# Tuning an antibody Fv against the DNA mimic protein DMP19

The target was a bacterial protein annotated as containing a DNA mimic protein DMP19 C-terminal domain, and the sequence used may be just one domain of it. The site was largely helical, with adjoining loops and the C-terminal tail, and carried both acidic and basic patches.

Target sequence: MNPGDVVDLVMELESEVNNGGLHQFFYNSSGDSTSDTINALESIGATVFADILRRAASKFPGNMPPRDTMQRRALMQEKLPRADVFRDLDKEFLAYPEDLSGLIAAYKRQFPNVAFRAREEI

Starting Fv: VH: QVQLQESGPGLVKPSETLSLTCTVSGGSILTFPSSSGWIRQPPGKGLEWIGSIDHKGRISYNPSLKSRVTISVDTSKNQFSLKMNSMTAADTAVYYCARTSVFPPKKSGRRKVYVFAYWGQGTLVTVSS VL: QSALTQPPSVSGAPGQRVAISCTGSSANIGAGELVHWYQQLPRTAPKLLIYGNEDRLSGVPDRFSGSQSGTSASLVITGLQPEDEADYFCQSKDYDSPAYVFGTGTKVTVL

Folding the sequences together gives this model.
Amino acid sequence: MNPGDVVDLVMELESEVNNGGLHQFFYNSSGDSTSDTINALESIGATVFADILRRAASKFPGNMPPRDTMQRRALMQEKLPRADVFRDLDKEFLAYPEDLSGLIAAYKRQFPNVAFRAREEI
Amino acid sequence: QVQLQESGPGLVKPSETLSLTCTVSGGSILTFPSSSGWIRQPPGKGLEWIGSIDHKGRISYNPSLKSRVTISVDTSKNQFSLKMNSMTAADTAVYYCARTSVFPPKKSGRRKVYVFAYWGQGTLVTVSS
Amino acid sequence: QSALTQPPSVSGAPGQRVAISCTGSSANIGAGELVHWYQQLPRTAPKLLIYGNEDRLSGVPDRFSGSQSGTSASLVITGLQPEDEADYFCQSKDYDSPAYVFGTGTKVTVL
Repeated sequence: MNPGDVVDLVMELESEVNNGGLHQFFYNSSGDSTSDTINALESIGATVFADILRRAASKFPGNMPPRDTMQRRALMQEKLPRADVFRDLDKEFLAYPEDLSGLIAAYKRQFPNVAFRAREEI
Repeated sequence: QVQLQESGPGLVKPSETLSLTCTVSGGSILTFPSSSGWIRQPPGKGLEWIGSIDHKGRISYNPSLKSRVTISVDTSKNQFSLKMNSMTAADTAVYYCARTSVFPPKKSGRRKVYVFAYWGQGTLVTVSS
Repeated sequence: QSALTQPPSVSGAPGQRVAISCTGSSANIGAGELVHWYQQLPRTAPKLLIYGNEDRLSGVPDRFSGSQSGTSASLVITGLQPEDEADYFCQSKDYDSPAYVFGTGTKVTVL
């Protein structure tokens, strides 16, 4: 997995969880890449965030969400009621137990010749 | 500064297709983590989200409108567009394009906030025979 | 699909306090989705006022405050001024999908 994809997957996860929690991450096409996103988190040293996402994935039958978006949505509707499934894991993620922006920045510095996707900052 | 401007006809006949374009300046249309979208407001009434495009080009629609709405993007012109088929008098409204921005929480332990912070000035579309 | 419910109008004299309720459901505000508030002056686009339930956008006076409890949210304007006469909309999101949900709107009249 190239360094650009690693950063994109991590940033996508952060965006989805901040916007609508882990439920939204799995509901959207971002969930197609759950396994790759776990690996991307490990690659930047975000091991606590990787553990959070791994534990969330384990709530699916077979311990990993299906890659197919429509199959995954149907499974979520049937087996994973929204009321409390990801609430505690969202809370852990949003406590920012690691300096995620710092880990992303440090990873980017290892690859000065890679053109990383631009990010809008406030 | 990011700015948005709607363009398109102000009058549409019943049963015909509305076509609107939003031109974005001061930033690229597909910029992480922003979404750009269409929101309408019938005269004297509330706001209704029509649909939006996220930073990956993924499109989402209001389920009540999805069957007759198409949103598209032209990155070379930094524009995104709305087409709405089968227009009726009930579709008479001001149509806004808008874009989300990300805001850090002011208190520790809270999540980043994604909210429509940039709005075009709006364009009135009247559906009249 | 369903709008957030707001009173159609509220009024107050200059210097007084007005409050605008925004009532949602367990599918949006009650699920932990954030509430944002917009001010819309006549014939203008909505302008963001409050984001993330209670955070004021830069330049918004501290007489504007937002709060959330249960399935509802509230915008409070203290020290009401003539320029506060506008329409106010709340906005949230459905938890299960990316469908944005706006409030029905409240006209604030300064007497």

Every structure and effect described here was computed rather than measured. Numbering is sequential along each chain rather than by an antibody scheme. Binder residues carry VH or VL, and all others belong to the target. The starting Fv served as the first running best.

## Round 1

The variant carrying VH R99T and VH V102D, both in CDR-H3, was predicted to bind far more loosely than the running best. VH R99 had formed a salt bridge with E120, and VH V102 had rested against I122. The variant could not be placed reliably, but removing a positive charge and adding a negative one beside this acidic tail was a plausible cause.

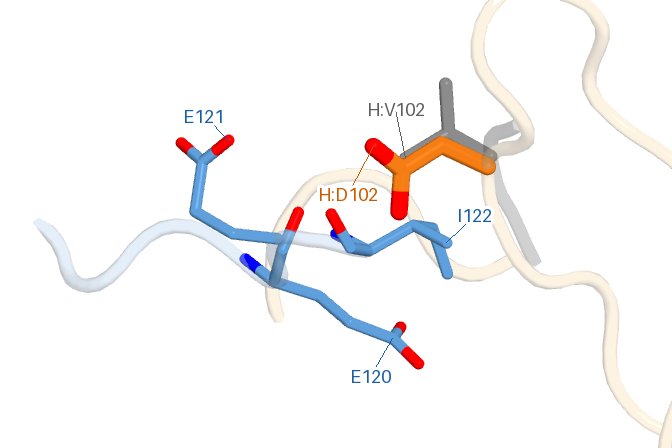
VH V102D near E120, E121 and I122, overlaid on the earlier pose, with the old side chain gray, the new one orange and target residues blue. Here and below, any dashes link polar atoms that lie close in one sampled model; a bond that most other predictions lack is treated as absent in the text.

## Round 2

Put simply, VH S108N in CDR-H3 and VL A31D in CDR-L1 made the modelled Fv stick much more tightly. Neither original residue had a stable contact. VH N108 now hydrogen-bonded to the L94 backbone, and the VL D31 backbone to R87. VH R110 settled against Y96 and D99, while VH R111 exchanged N18 for Y96. The two mutations could not be credited separately, and both were carried forward.

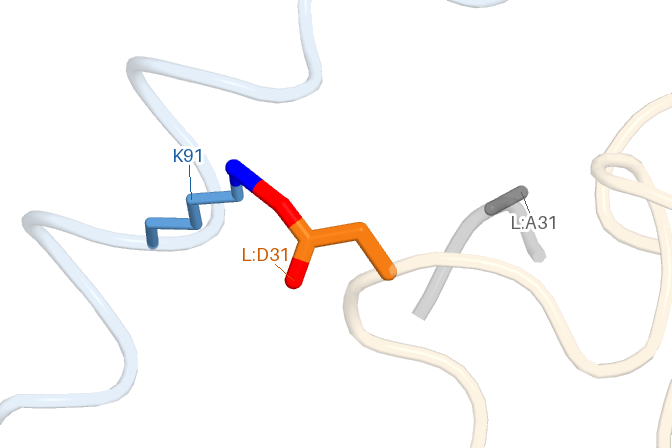
VL A31D near K91, with the old binder overlaid on the new pose.

## Round 3

VH F32W in CDR-H1 and VH R58S in CDR-H2 made the Fv a far worse binder in the prediction. VH F32 had nestled among M11, S15, R117 and R119, while VH R58 had paired with E12 and E16. No trustworthy pose emerged. The larger indole may have crowded its site, and serine could not replace the salt bridges.

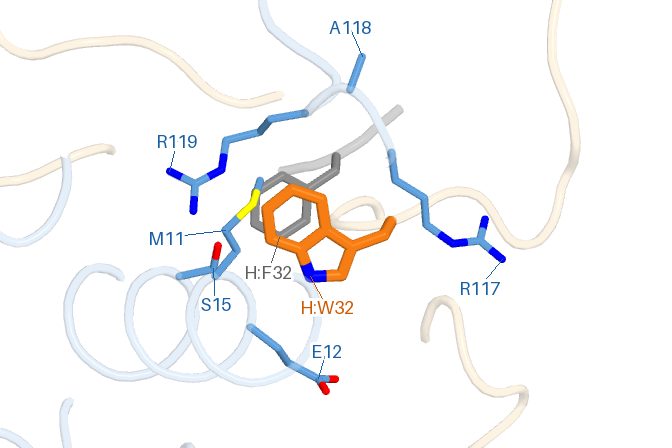
VH F32W among M11, E12, S15, R117 and R119.

## Round 4

Within CDR-H3, the VH K112D change sharply decreased the predicted affinity. The lysine had formed a salt bridge with E14 and a main-chain hydrogen bond to N18, despite lying near the like-charged R119. Aspartate reversed the arrangement, pairing with R119 but facing E14, and the N18 bond disappeared. I inferred that complementing E14 mattered more than complementing R119.

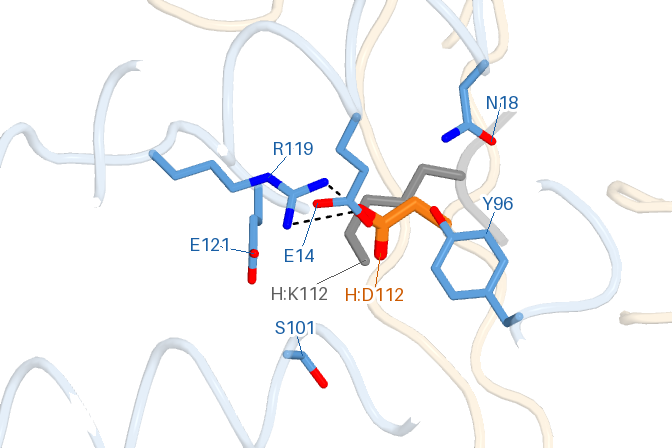
VH K112D with E14, N18 and R119.

## Round 5

VH K56G in CDR-H2 and VL D96E in CDR-L3 greatly weakened the computed binding. VH K56 had made a salt bridge with E12, which glycine could not keep. At VL position 96, aspartate had only grazed H23 and A83, and glutamate only grazed R82 and R87. The pose shifted, and VH H55 traded E12 for E16. The lost lysine seemed the likelier cause, though it was not isolated.

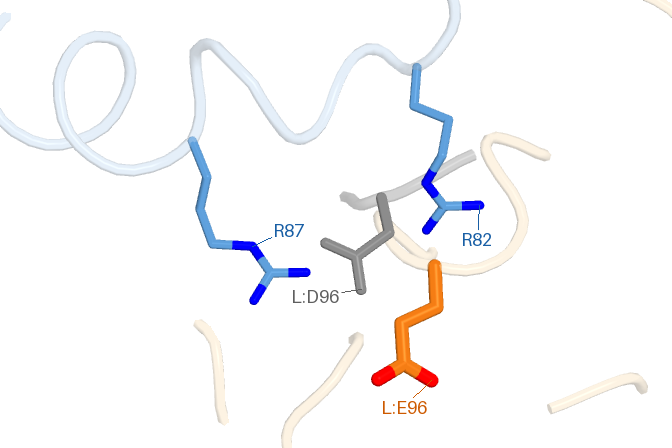
VL D96E near R82 and R87, with the old binder overlaid on the new pose.

## Round 6

With VH H55N introduced into CDR-H2, what we saw was much looser predicted binding. The histidine had hydrogen-bonded to E12, whereas asparagine merely brushed R117, and VH K112 lost its packing against R119. Asparagine can also donate hydrogen bonds, so its shorter reach or different geometry probably explained the loss.

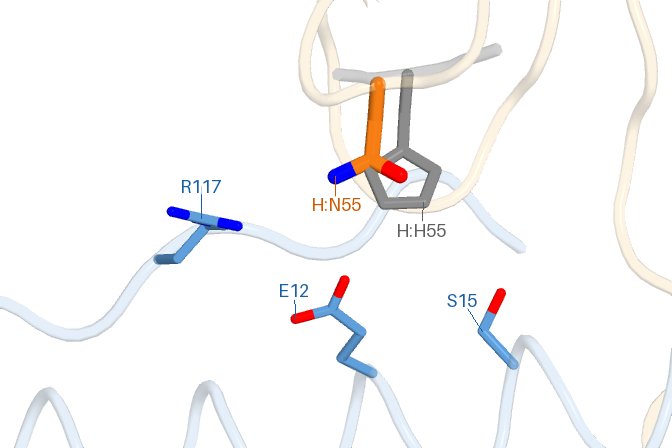
VH H55N with E12, S15 and R117.

## Round 7

The variant with VH N108D and VH Y114I, both in CDR-H3, was predicted to be looser than the running best. Aspartate, lacking the amide donor, lost the hydrogen bond to the L94 backbone. The tyrosine ring had lain across S15, N18 and N19, but the smaller, branched isoleucine only skimmed S15. Either loss could have contributed.

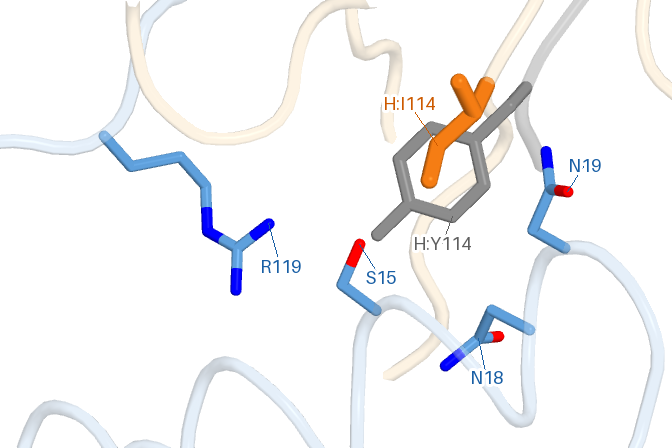
VH Y114I with S15, N18 and N19.

## Round 8

In short, VL S97T in CDR-L3 made the Fv stick more tightly in the model. Serine had only grazed Y27, and threonine made no lasting contact, so the contacts did not explain the gain. The branched side chain may have steadied the loop. The mutation joined the running best.

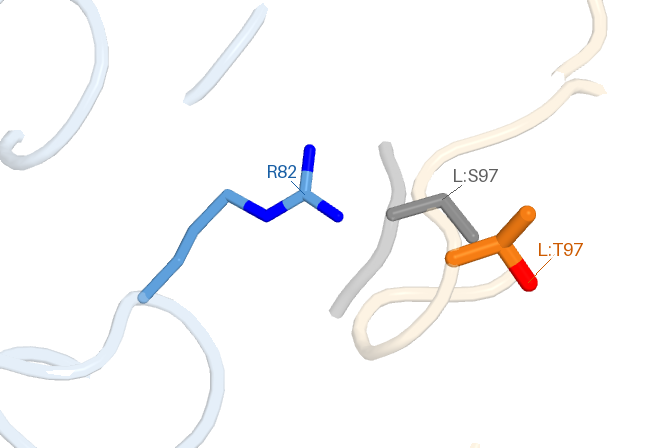
VL S97T near R82, with the old binder overlaid on the new pose.

## Round 9

VH K112R in CDR-H3 and VL Y100E in CDR-L3 left the Fv predicted to bind much worse. Arginine kept the lysine's bonds to E14 and S101 and added a salt bridge with E121. Glutamate lost the tyrosine's marginal contact with N19. Elsewhere, VH R58 left E12 and E16 for Q24 and N28. That rearrangement may have been the cost, but I could not assign it to either mutation.

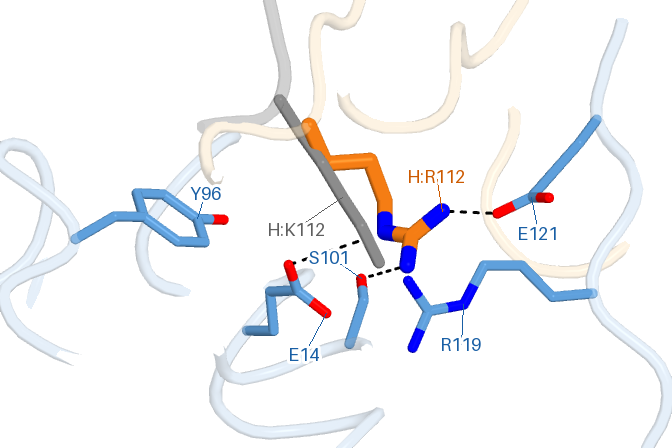
VH K112R with E14, S101, R119 and E121.

## Round 10

The VH H55S and VL D31N changes, in CDR-H2 and CDR-L1, steeply decreased the expected affinity. Serine lost the histidine's hydrogen bond to E12. In the running best, VL D31 formed salt bridges with R87 and K91, whereas the neutral asparagine just brushed A83 and R87. Several CDR-H3 contacts also changed, so the damage could have come from either chain.

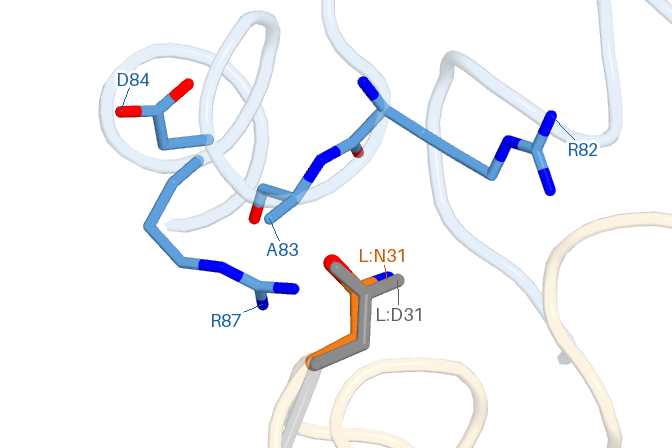
VL D31N near A83 and R87, with the old binder overlaid on the new pose.

## Round 11

VH F32Y in CDR-H1 and VH V102Y in CDR-H3 markedly weakened the modelled binding. VH Y32 kept only S15, giving up M11, R119 and the main-chain bond with E120. VH Y102 packed against E121, where valine had lightly touched I122. The pose moved, and VH S34 and VH R99 both released E120. As in round 3, enlarging VH F32 may have been unwelcome, but again a second mutation came with it.

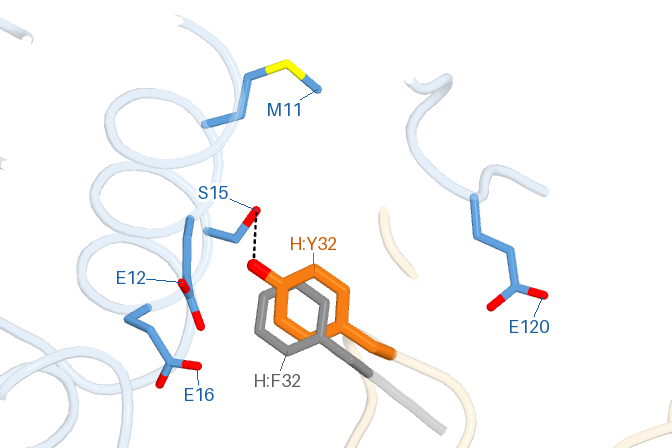
VH F32Y near M11, S15 and E120, with the old binder overlaid on the new pose.

## Round 12

When VH H55N was introduced again, now on the background containing VL S97T, looser binding was predicted. The E12 hydrogen bond gave way to a glancing contact with S15, and VH F32, VH S34 and VH R99 all lost their bonds to E120. This suggested that the histidine helped seat the heavy chain as a whole.

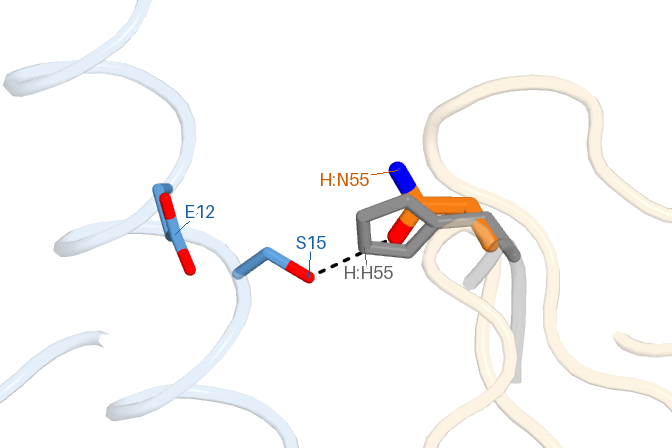
VH H55N with E12 and S15.

## Round 13

The variant combining VH D54S in CDR-H2 and VL D31Q in CDR-L1 was computed to be far looser than the running best. Neither residue at VH position 54 had a persistent contact. VL Q31 packed against A83 and hydrogen-bonded to R87, but both salt bridges were gone, along with several CDR-H3 contacts. Together with round 10, this hinted that a neutral amide could not replace the carboxylate.

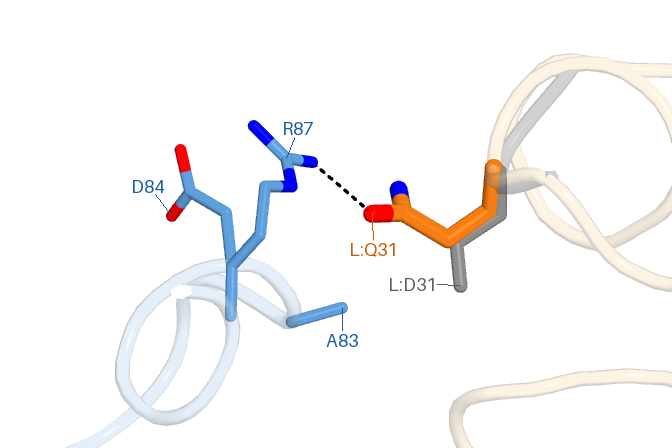
VL D31Q near A83, D84 and R87, with the old binder overlaid on the new pose.

## Round 14

Simply put, VH Y114F in CDR-H3 and VL D96Y in CDR-L3 made the Fv hold on more tightly in the prediction. In the running best, VH Y114 packed only against N18, whereas phenylalanine covered S15, N18 and N19. VL Y96 surrendered the aspartate's salt bridge with R87, but lay against R82, hydrogen-bonded to D84 and bound H23 through its backbone. Broader aromatic packing may have repaid the lost charge pair. Both mutations were kept, their separate contributions unknown.

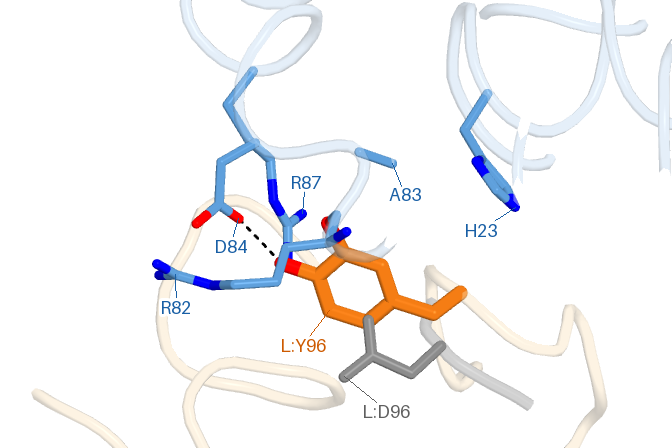
VL D96Y near H23, R82, D84 and R87, with the old binder overlaid on the new pose.

## Round 15

VL E33Q in CDR-L1 and VL P98Y in CDR-L3 made the modelled Fv bind far worse. Glutamine lost the glutamate's salt bridge with R87. Proline had packed against Y27, but tyrosine lay over N19, G20 and G21 and hydrogen-bonded to D90. VH R58 also lost E12 and E16. The new contacts apparently did not make up for those displaced.

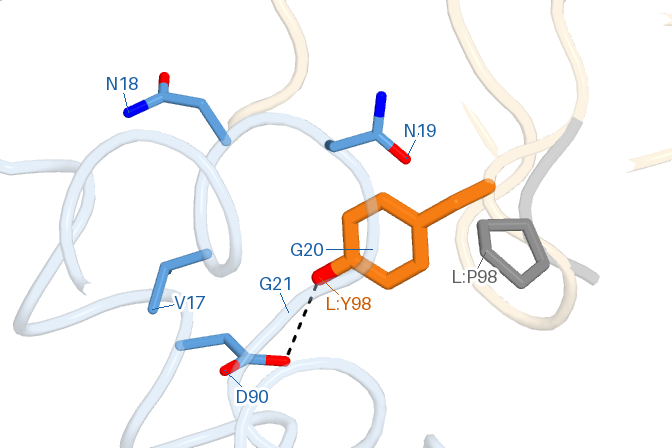
VL P98Y near N19, G20, G21 and D90, with the old binder overlaid on the new pose.

## Round 16

The VH R58N and VL P98T changes, in CDR-H2 and CDR-L3, decreased the predicted affinity. Asparagine preserved the arginine's hydrogen bond to S29 but neither salt bridge, with E12 or E16. Threonine packed against Q24 instead of Y27. The missing charge and the loss of proline's rigid ring were both plausible causes.

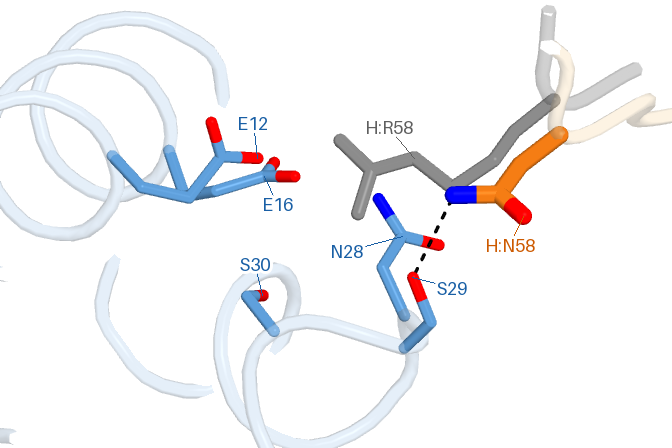
VH R58N with E12, E16 and S29.

## The final design

The best design overall came from round 14 and carried VH S108N, VH Y114F, VL A31D, VL D96Y and VL S97T. It was predicted to bind far better than the starting Fv, with a confidently modelled interface.

Final Fv: VH: QVQLQESGPGLVKPSETLSLTCTVSGGSILTFPSSSGWIRQPPGKGLEWIGSIDHKGRISYNPSLKSRVTISVDTSKNQFSLKMNSMTAADTAVYYCARTSVFPPKKNGRRKVFVFAYWGQGTLVTVSS VL: QSALTQPPSVSGAPGQRVAISCTGSSANIGDGELVHWYQQLPRTAPKLLIYGNEDRLSGVPDRFSGSQSGTSASLVITGLQPEDEADYFCQSKDYYTPAYVFGTGTKVTVL

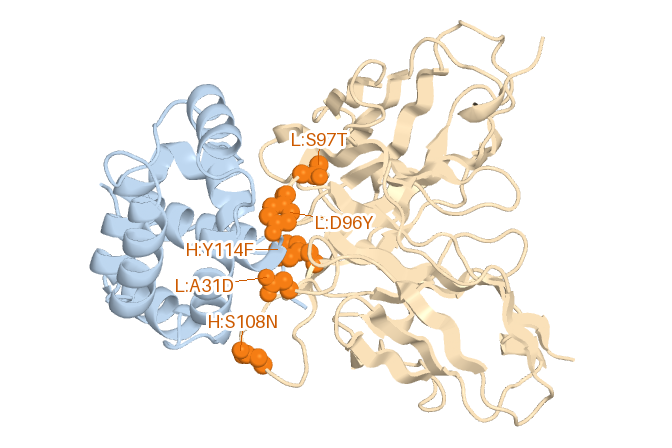
The final complex, with the target pale blue, the binder pale orange and side chains differing from the start as orange spheres.

## What this target wants

The predictions favored donors and positive charges facing the acidic residues: VH H55 at E12, VH R58 at E12 and E16, VH K112 at E14, and VH R99 at E120. The basic patch at R87 and K91 appeared to suit carboxylates, supplied by VL D31 and VL E33.

Rings provided much of the packing, with VH F32 beside M11 and R119, VH F114 across S15, N18 and N19, VL Y96 against R82, and VL P98 against Y27. An amide donor at VH position 108 reached the L94 backbone, and threonine was preferred to serine at VL position 97, for no visible reason.

The clearest things to avoid, each tested alone, were an aspartate at VH position 112 and an asparagine at VH position 55. Paired mutations also argued, less certainly, against enlarging VH F32, replacing VL P98, or neutralizing the charges that faced E12, E16, E120 and R87. The exception was VL position 96, where a design with tyrosine in place of the charge was predicted to bind better.